Side-chain swaps in a nanobody against CEACAM5

The target was an Ig-like C2-type domain of the human cell adhesion molecule CEACAM5.

Target sequence: PTISPSYTYYRPGVNLSLSCHAASNPPAQYSWLIDGNIQQHTQELFISNITEKNSGLYTCQANNSASGHSRTTVKTIT

Starting nanobody, numbered sequentially and not by an antibody scheme: QVQLVESGGGLVQAGGSLRLSCAASGSDYSLNHVGWYRQAPGKQRDFLAVIDGEDITNYADSVKGRFTISRDNAKNTAYLQMNSLKVEDTAVYYCAADFETEDSELYWGQGTQVTVSS

The predicted pose of the binder on its target:
Amino acid sequence: PTISPSYTYYRPGVNLSLSCHAASNPPAQYSWLIDGNIQQHTQELFISNITEKNSGLYTCQANNSASGHSRTTVKTIT
Amino acid sequence: QVQLVESGGGLVQAGGSLRLSCAASGSDYSLNHVGWYRQAPGKQRDFLAVIDGEDITNYADSVKGRFTISRDNAKNTAYLQMNSLKVEDTAVYYCAADFETEDSELYWGQGTQVTVSS
Repeated sequence: PTISPSYTYYRPGVNLSLSCHAASNPPAQYSWLIDGNIQQHTQELFISNITEKNSGLYTCQANNSASGHSRTTVKTIT
Repeated sequence: QVQLVESGGGLVQAGGSLRLSCAASGSDYSLNHVGWYRQAPGKQRDFLAVIDGEDITNYADSVKGRFTISRDNAKNTAYLQMNSLKVEDTAVYYCAADFETEDSELYWGQGTQVTVSS
């Protein structure tokens, strides 16, 4: 799967909007994890008014009935 | 089976130093993203430091200047050098990492205790 946007660095106070896409048939079911903790079961992840505490490892899991695939990225708020 | 094992924890006096290691086993691939976290009793897990696949690092403000994350891919091991330790640094320290492959999930170690005495 791929995570968009690919930007690593963000300013505090902005909103973080991530989307995850996997080319999959059947279509994937998506989950977002931040630092290993499941946040939501959606293709989009939105966090408003981010702070340094939102820095970390962001993982998208894309699963279908036959397979599971993941991509992890770093987001750093400075 | 992929495992991350933390080591290097223990008891240290305030002002002292420790170096934590996070050794990966059971993977055919090198470490990619690595993060260090800690959790004190009754508190949420805190982000401390991260190193990405291009060796770019970032630190939480509470540890910047005192802690240094690094990686040795020849040994498939990441490190957290902790200097100028304070009593409030007492916690269980965890590493989290994925690997240099297209489809890698995030793995967690079981943690190592660090206790800083006054």

Every structure and outcome here came from computer prediction, not from measurement at the bench.

Step 1. As for D103L, the binder ended up with weaker predicted binding. Asp103, in CDR3, had packed against the target's His69 and hydrogen-bonded both to it and to the backbone of neighbouring Ser70. With leucine there, the binder could no longer be placed reliably. Leucine is similar in shape but has no side-chain oxygens, so the site probably needed the carboxylate's hydrogen bonds. Asp103 stayed.

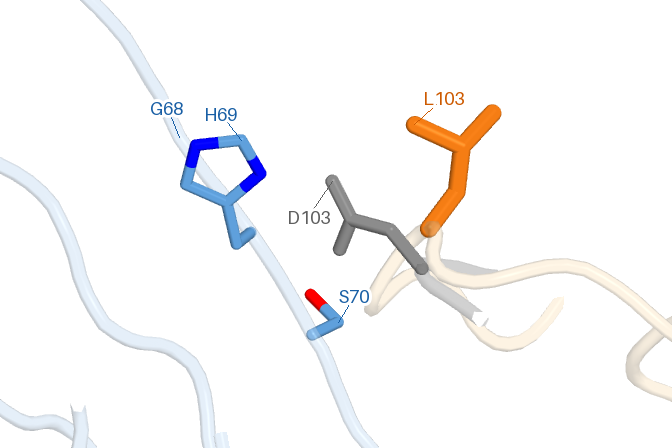
D103L overlaid on the earlier pose, with the old side chain in gray, the new one in orange and the target's Gly68, His69 and Ser70 in blue. Only one of the repeated predictions is pictured each time, with dashes for its possible hydrogen bonds; the text goes by what most predictions agree on, which may be fewer bonds.

Step 2. D52S+N58H versus the best design so far, still the starting one: predicted to be stronger. Both positions lie in CDR2. Asn58 had only rested against the target's Thr76, whereas His58 kept that contact and also packed against and hydrogen-bonded to the target's Ser55. The binder's Ser52, like the aspartate before it, just grazed the target's Val74. The histidine ring, offering both a flat surface and polar nitrogens, was the likelier contributor, though the swaps were not tested apart. Both were carried forward.

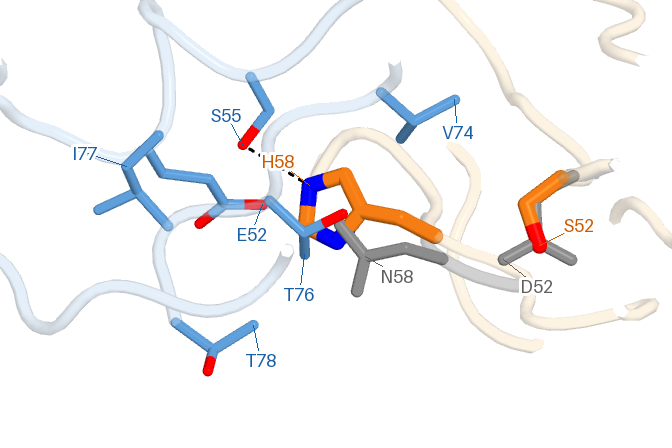
D52S+N58H near the target's Glu52, Ser55, Val74 and Thr76.

Step 3. Once G35L+D98L+D103H was in the sequence, predicted affinity was far lower. In CDR1, Gly35 had been just within reach of the target's Leu57. In CDR3, Asp98 had packed against the target's Thr72, and Asp103 had held His69 and Ser70. The variant had no dependable binding geometry. Losing the carboxylate at 103 again was a plausible cause, but so was forcing leucine into a glycine's space. None of the swaps was kept.

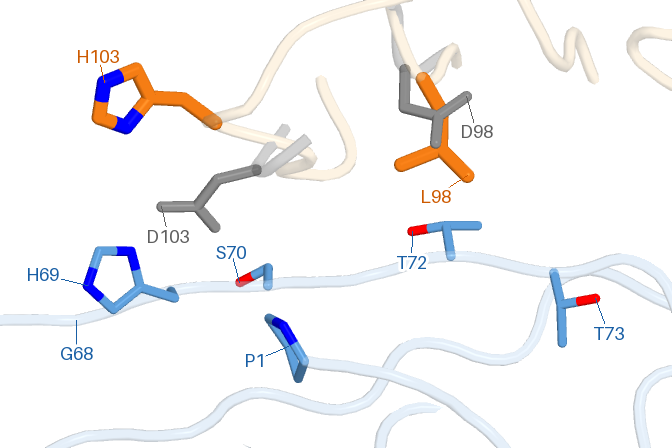
D98L+D103H overlaid on the earlier pose, with the target's His69, Ser70 and Thr72.

Step 4. As for S52N+L106K, the binder was predicted to bind far worse, and its position on the target became uncertain. Ser52 had made only glancing contact with the target's Val74, while Leu106, late in CDR3, had packed against the target's Leu57. Lysine would bring a charge to that leucine-to-leucine contact, which seemed the more obvious liability, although the larger asparagine may have contributed. The pair was dropped.

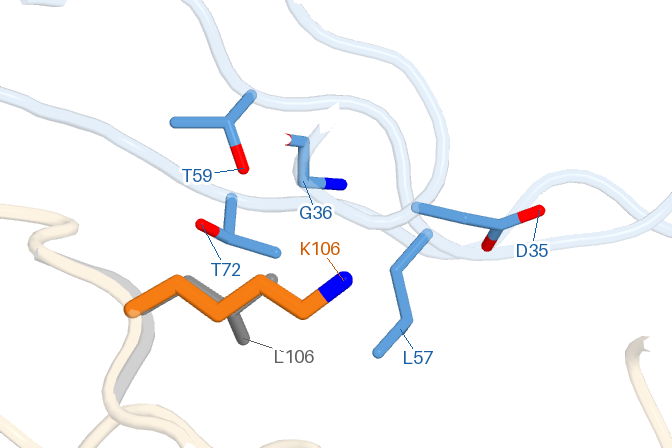
L106K overlaid on the earlier pose, with the target's Leu57, Thr59 and Thr72.

Step 5. D28S+F99L+E105Y versus the best design so far: stronger in the prediction. Position 28 in CDR1 and position 99 in CDR3 had no consistent contact before or after. Further along CDR3, Glu105 had scarcely reached the target's Ser70, but Tyr105 packed against it. The binder's Ser104 gained backbone hydrogen bonds with the target's Thr72, and framework Tyr37 picked up the target's Leu57 as Leu106 let go of it. The broad aromatic ring may have helped seat the loop, but the gain belonged to the three swaps together, and all were retained.

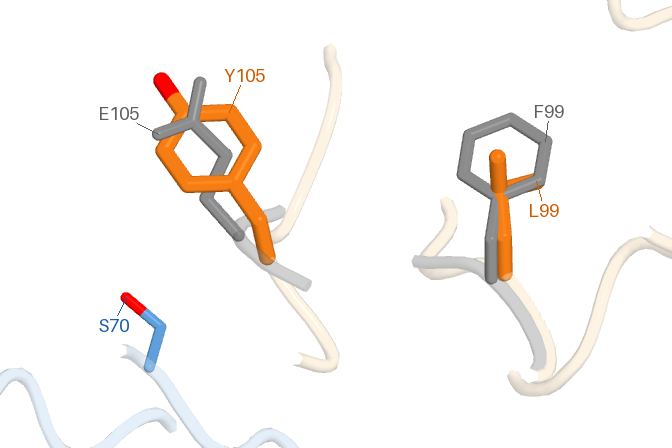
F99L+E105Y, with the target's Ser70.

Step 6. Once T101V was in the sequence, predicted affinity was far higher. Thr101, in CDR3, had brushed the target's Arg71, and Val101 made no lasting contact at all, so the effect appeared to be indirect. The binder's His33, in CDR1, left the target's Leu57 and hydrogen-bonded to the Thr72 backbone. Ile56 in CDR2 came to rest on the target's Thr8, and Ser104 traded its bonds to the target's Thr72 for further bonding to Ser70. Replacing a hydroxyl with a methyl may have changed the loop's preferred shape, though the contacts did not show how. Val101 was kept.

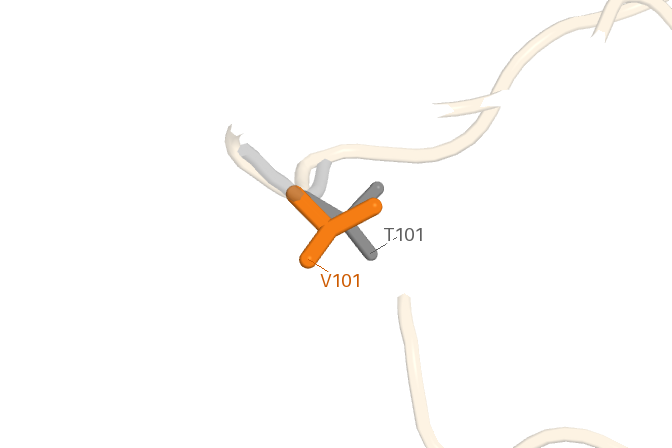
T101V, with no target residue close enough to be drawn.

Step 7. As for I56T+S104N, the binder ended up far weaker in the prediction, with no well-defined complex. Ile56 had been lying against the target's Thr8 and Tyr9, and the smaller, more polar threonine would offer them less hydrophobic surface. Ser104 had paired its backbone with the target's Ser70. Asparagine has the same backbone atoms, but its larger side chain might have disturbed so close an approach. Either swap could have been responsible, and both were discarded.

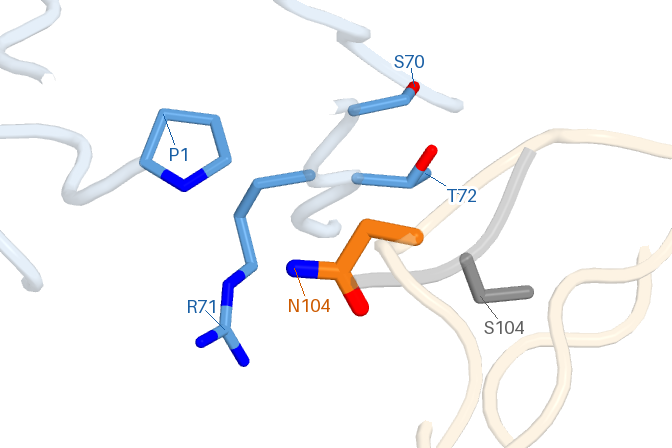
S104N overlaid on the earlier pose, with the target's Ser70, Arg71 and Thr72.

Step 8. I56L+E102Y+Y105L versus the best design so far: predicted to be far weaker. The binder still docked, but each changed position gave something up. Leu56 kept the target's Tyr9 and lost Thr8. In CDR3, Glu102 had made a backbone hydrogen bond to the target's Arg71, whereas Tyr102 only skimmed Pro1, Ser70 and Arg71. Leu105 hardly reached the target's Ser70, which tyrosine had covered. Hydrophobic character alone seemed a poor substitute for the right shape, and the set was not adopted.

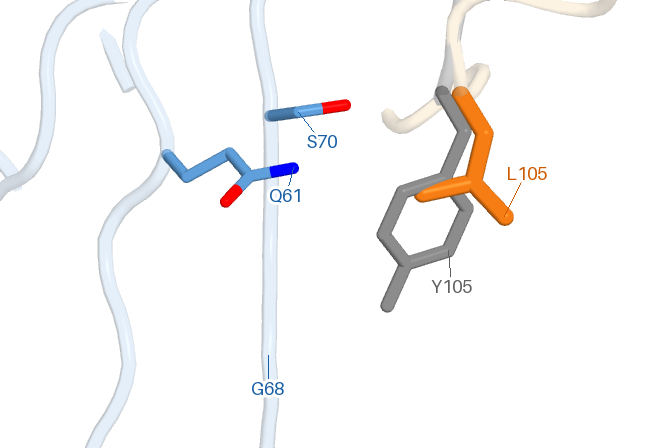
Y105L, with the target's Gln61, Gly68 and Ser70.

Step 9. Once S52A+S104D was in the sequence, predicted affinity fell steeply and no clear binding mode remained. By then the binder's Ser52 was packing against the target's Val74, and alanine removed its hydroxyl. Aspartate at 104 added bulk and charge to the backbone pairing with the target's Ser70, within an already acidic loop. As in step 7, crowding at 104 was a reasonable but unproven explanation. Both serines stayed.

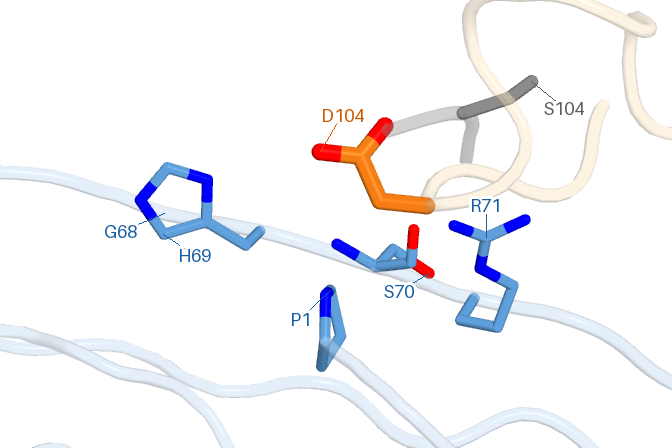
S104D overlaid on the earlier pose, with the target's His69, Ser70 and Arg71.

Step 10. As for H58Q+Y105S, predicted binding came out far worse, and the binder's placement was unreliable. His58 had been hydrogen-bonding to the target's Glu52, Ser55 and Thr76 and packing against the last two, while Tyr105 lay on the target's Ser70. Glutamine can form hydrogen bonds but is more flexible than histidine, and serine has little of tyrosine's surface. Removing both rings probably loosened CDR2 and CDR3 at once. Neither swap was kept.

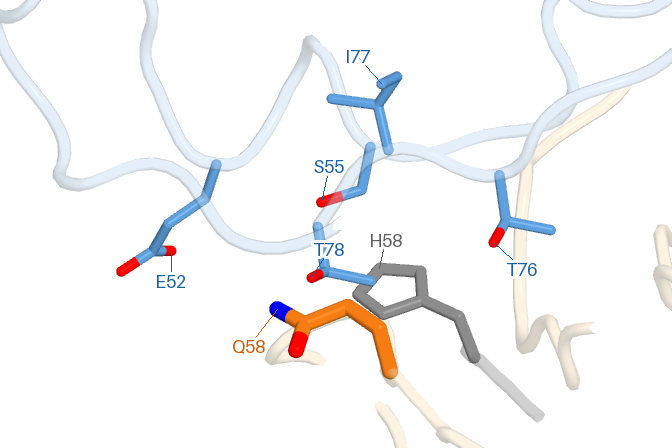
H58Q, with the target's Glu52, Ser55 and Thr76.

Step 11. G35P+V50I+L106R versus the best design so far: far weaker by prediction, with no trustworthy docked structure. All three positions faced the target's Leu57. Gly35 grazed it, Val50 in CDR2 packed against both it and Val74, and Leu106 had returned to it. Proline could have strained the binder's strand, isoleucine could have overfilled the space, and arginine brought charge to a nonpolar contact. This step could not separate those effects, and the set was dropped.

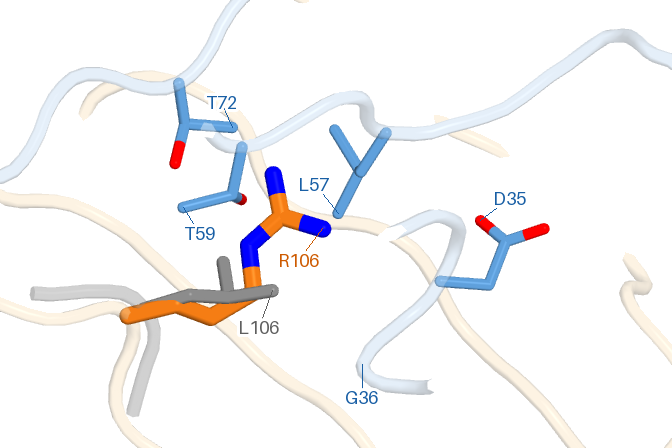
L106R overlaid on the earlier pose, with the target's Leu57, Thr59 and Thr72.

Step 12. Once Y59T was in the sequence, predicted affinity was higher. At this CDR2 position, tyrosine and threonine alike made only marginal contact with the target's Glu52. The gains appeared in the binder's framework, where Phe47 picked up packing against the target's Ser55, and Asp61 packed against Glu52 and made a backbone hydrogen bond to it. The smaller residue may have let this edge of the nanobody settle closer. Thr59 was carried forward.

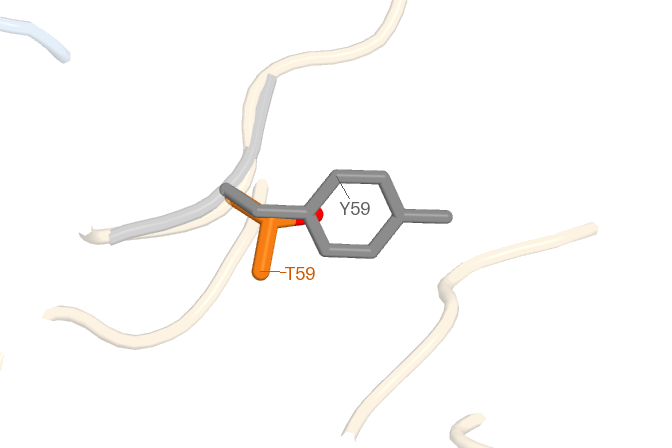
Y59T, with no target residue near enough to appear.

Step 13. As for H58S+D98T+L106S, the binder was expected to bind far worse, and no convincing complex emerged. His58 had been nestled against the target's Glu52, Ser55 and Thr76, Asp98 against Thr72, and Leu106 against Leu57. The serines at 58 and 106 were probably too short to preserve that packing, and threonine changed both shape and charge at 98. The loss could not be assigned to any one swap, and none was retained.

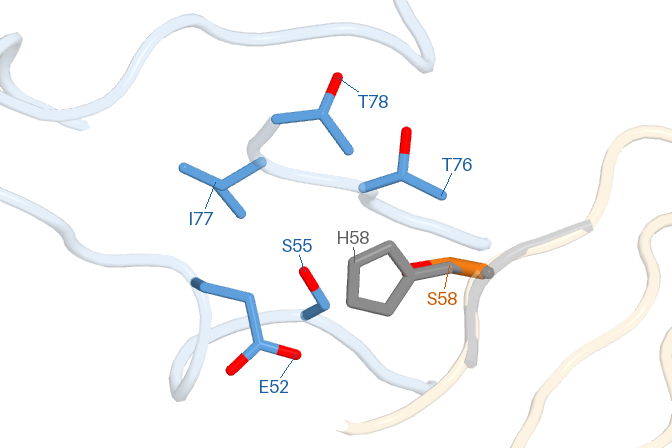
H58S overlaid on the earlier pose, with the target's Glu52, Ser55 and Thr76.

Step 14. L106R versus the best design so far: predicted to be far weaker. Leu106 had packed against the target's Leu57, and arginine alone was enough to leave the binder without a reliable position. A long, charged side chain presumably suited this nonpolar spot badly. That made the arginine a sufficient explanation for step 11, without clearing its companions, and strengthened the suspicion about lysine in step 4. Leu106 stayed.

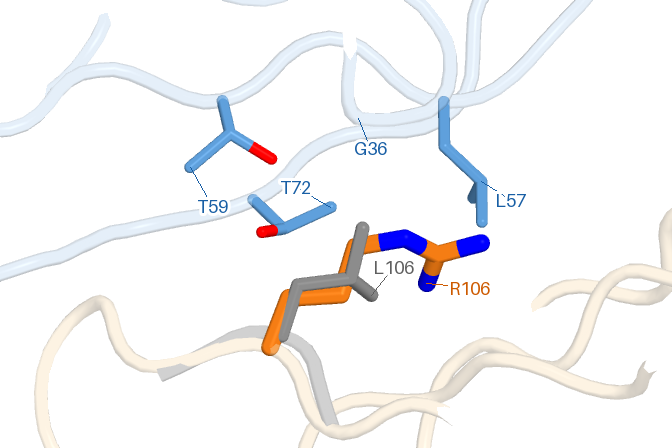
L106R overlaid on the earlier pose, with the target's Gly36, Leu57, Thr59 and Thr72.

Step 15. Once V50A+Y105D+L106I was in the sequence, computed affinity was far lower and the docking was no longer credible. Alanine would shorten the binder's reach to the target's Leu57 and Val74, and aspartate removed the ring that had covered Ser70. Isoleucine kept position 106 hydrophobic but moved its branch point, which might have altered the fit against Leu57. With such company, isoleucine itself could not be judged. All three were discarded.

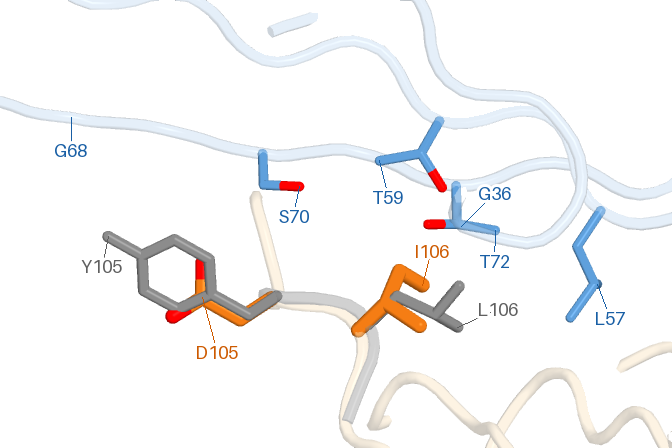
Y105D+L106I overlaid on the earlier pose, with the target's Leu57, Ser70 and Thr72.

Step 16. As for S104L+Y105S, the binder ended up with far weaker predicted binding, although it still docked. Ser104's backbone pairing with the target's Ser70 gave way to Leu104 packing against Arg71 and making a backbone hydrogen bond to Thr72. Ser105 hydrogen-bonded to Ser70 where tyrosine had packed. Meanwhile the binder's Glu102 lost its bond to the target's Arg71, and Asp103 lost its hold on His69. The loop seemed to have shifted along the target strand, making new contacts that did not repay the old. The pair was not kept.

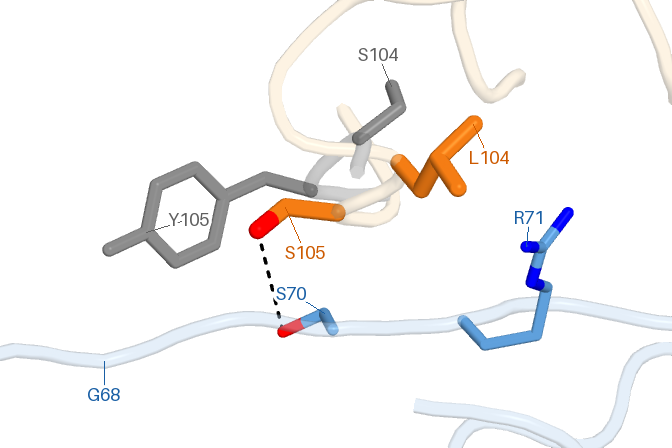
S104L+Y105S, with the target's Gly68, Ser70 and Arg71.

The best design overall came from step 12 and carried D28S+D52S+N58H+Y59T+F99L+T101V+E105Y. It had a confidently modelled interface and was predicted to bind far better than the starting nanobody.

Final sequence: QVQLVESGGGLVQAGGSLRLSCAASGSSYSLNHVGWYRQAPGKQRDFLAVISGEDITHTADSVKGRFTISRDNAKNTAYLQMNSLKVEDTAVYYCAADLEVEDSYLYWGQGTQVTVSS

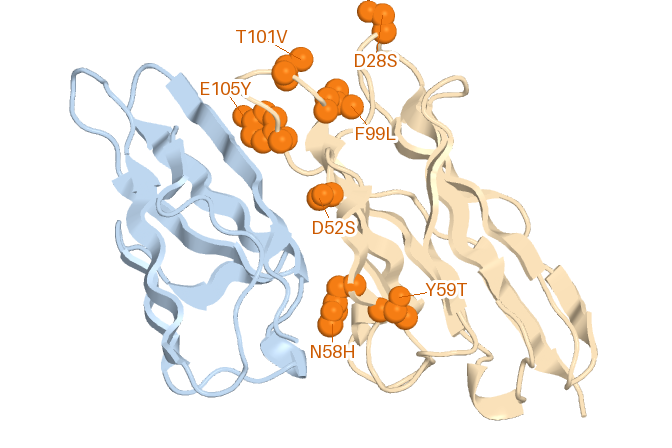
The whole final complex, with the target in pale blue, the binder in pale orange and the side chains that differ from the start as orange spheres.

The predictions favored a CDR3 laid closely along the target strand from His69 to Thr72. That meant Asp103 for hydrogen bonding to His69, a small Ser104 for backbone pairing with Ser70, an aromatic Tyr105 over Ser70, and Glu102 and Asp98 beside Arg71 and Thr72. The target's hydrophobic Leu57 and Val74 were best met by the binder's Leu106 and Val50, with little Gly35 and Ser52 alongside. In CDR2, Ile56 supplied nonpolar surface for the target's Thr8 and Tyr9, and His58 a polar ring for Glu52, Ser55 and Thr76. The binder's His33 against Thr72 to Val74, and its framework Tyr37, Arg45, Phe47 and Trp108 around the target's Asp35 to Asn37, Ser55 and Gly56, also carried the interface but were never varied.

Among single swaps, the predictions favored valine at 101 and threonine at 59, both apparently acting through other residues, and disfavored leucine at 103 and arginine at 106. Less directly, since these swaps came in groups, they argued against enlarging 35 or 104, resizing 50, replacing Ile56, or giving up the rings at 58 and 105.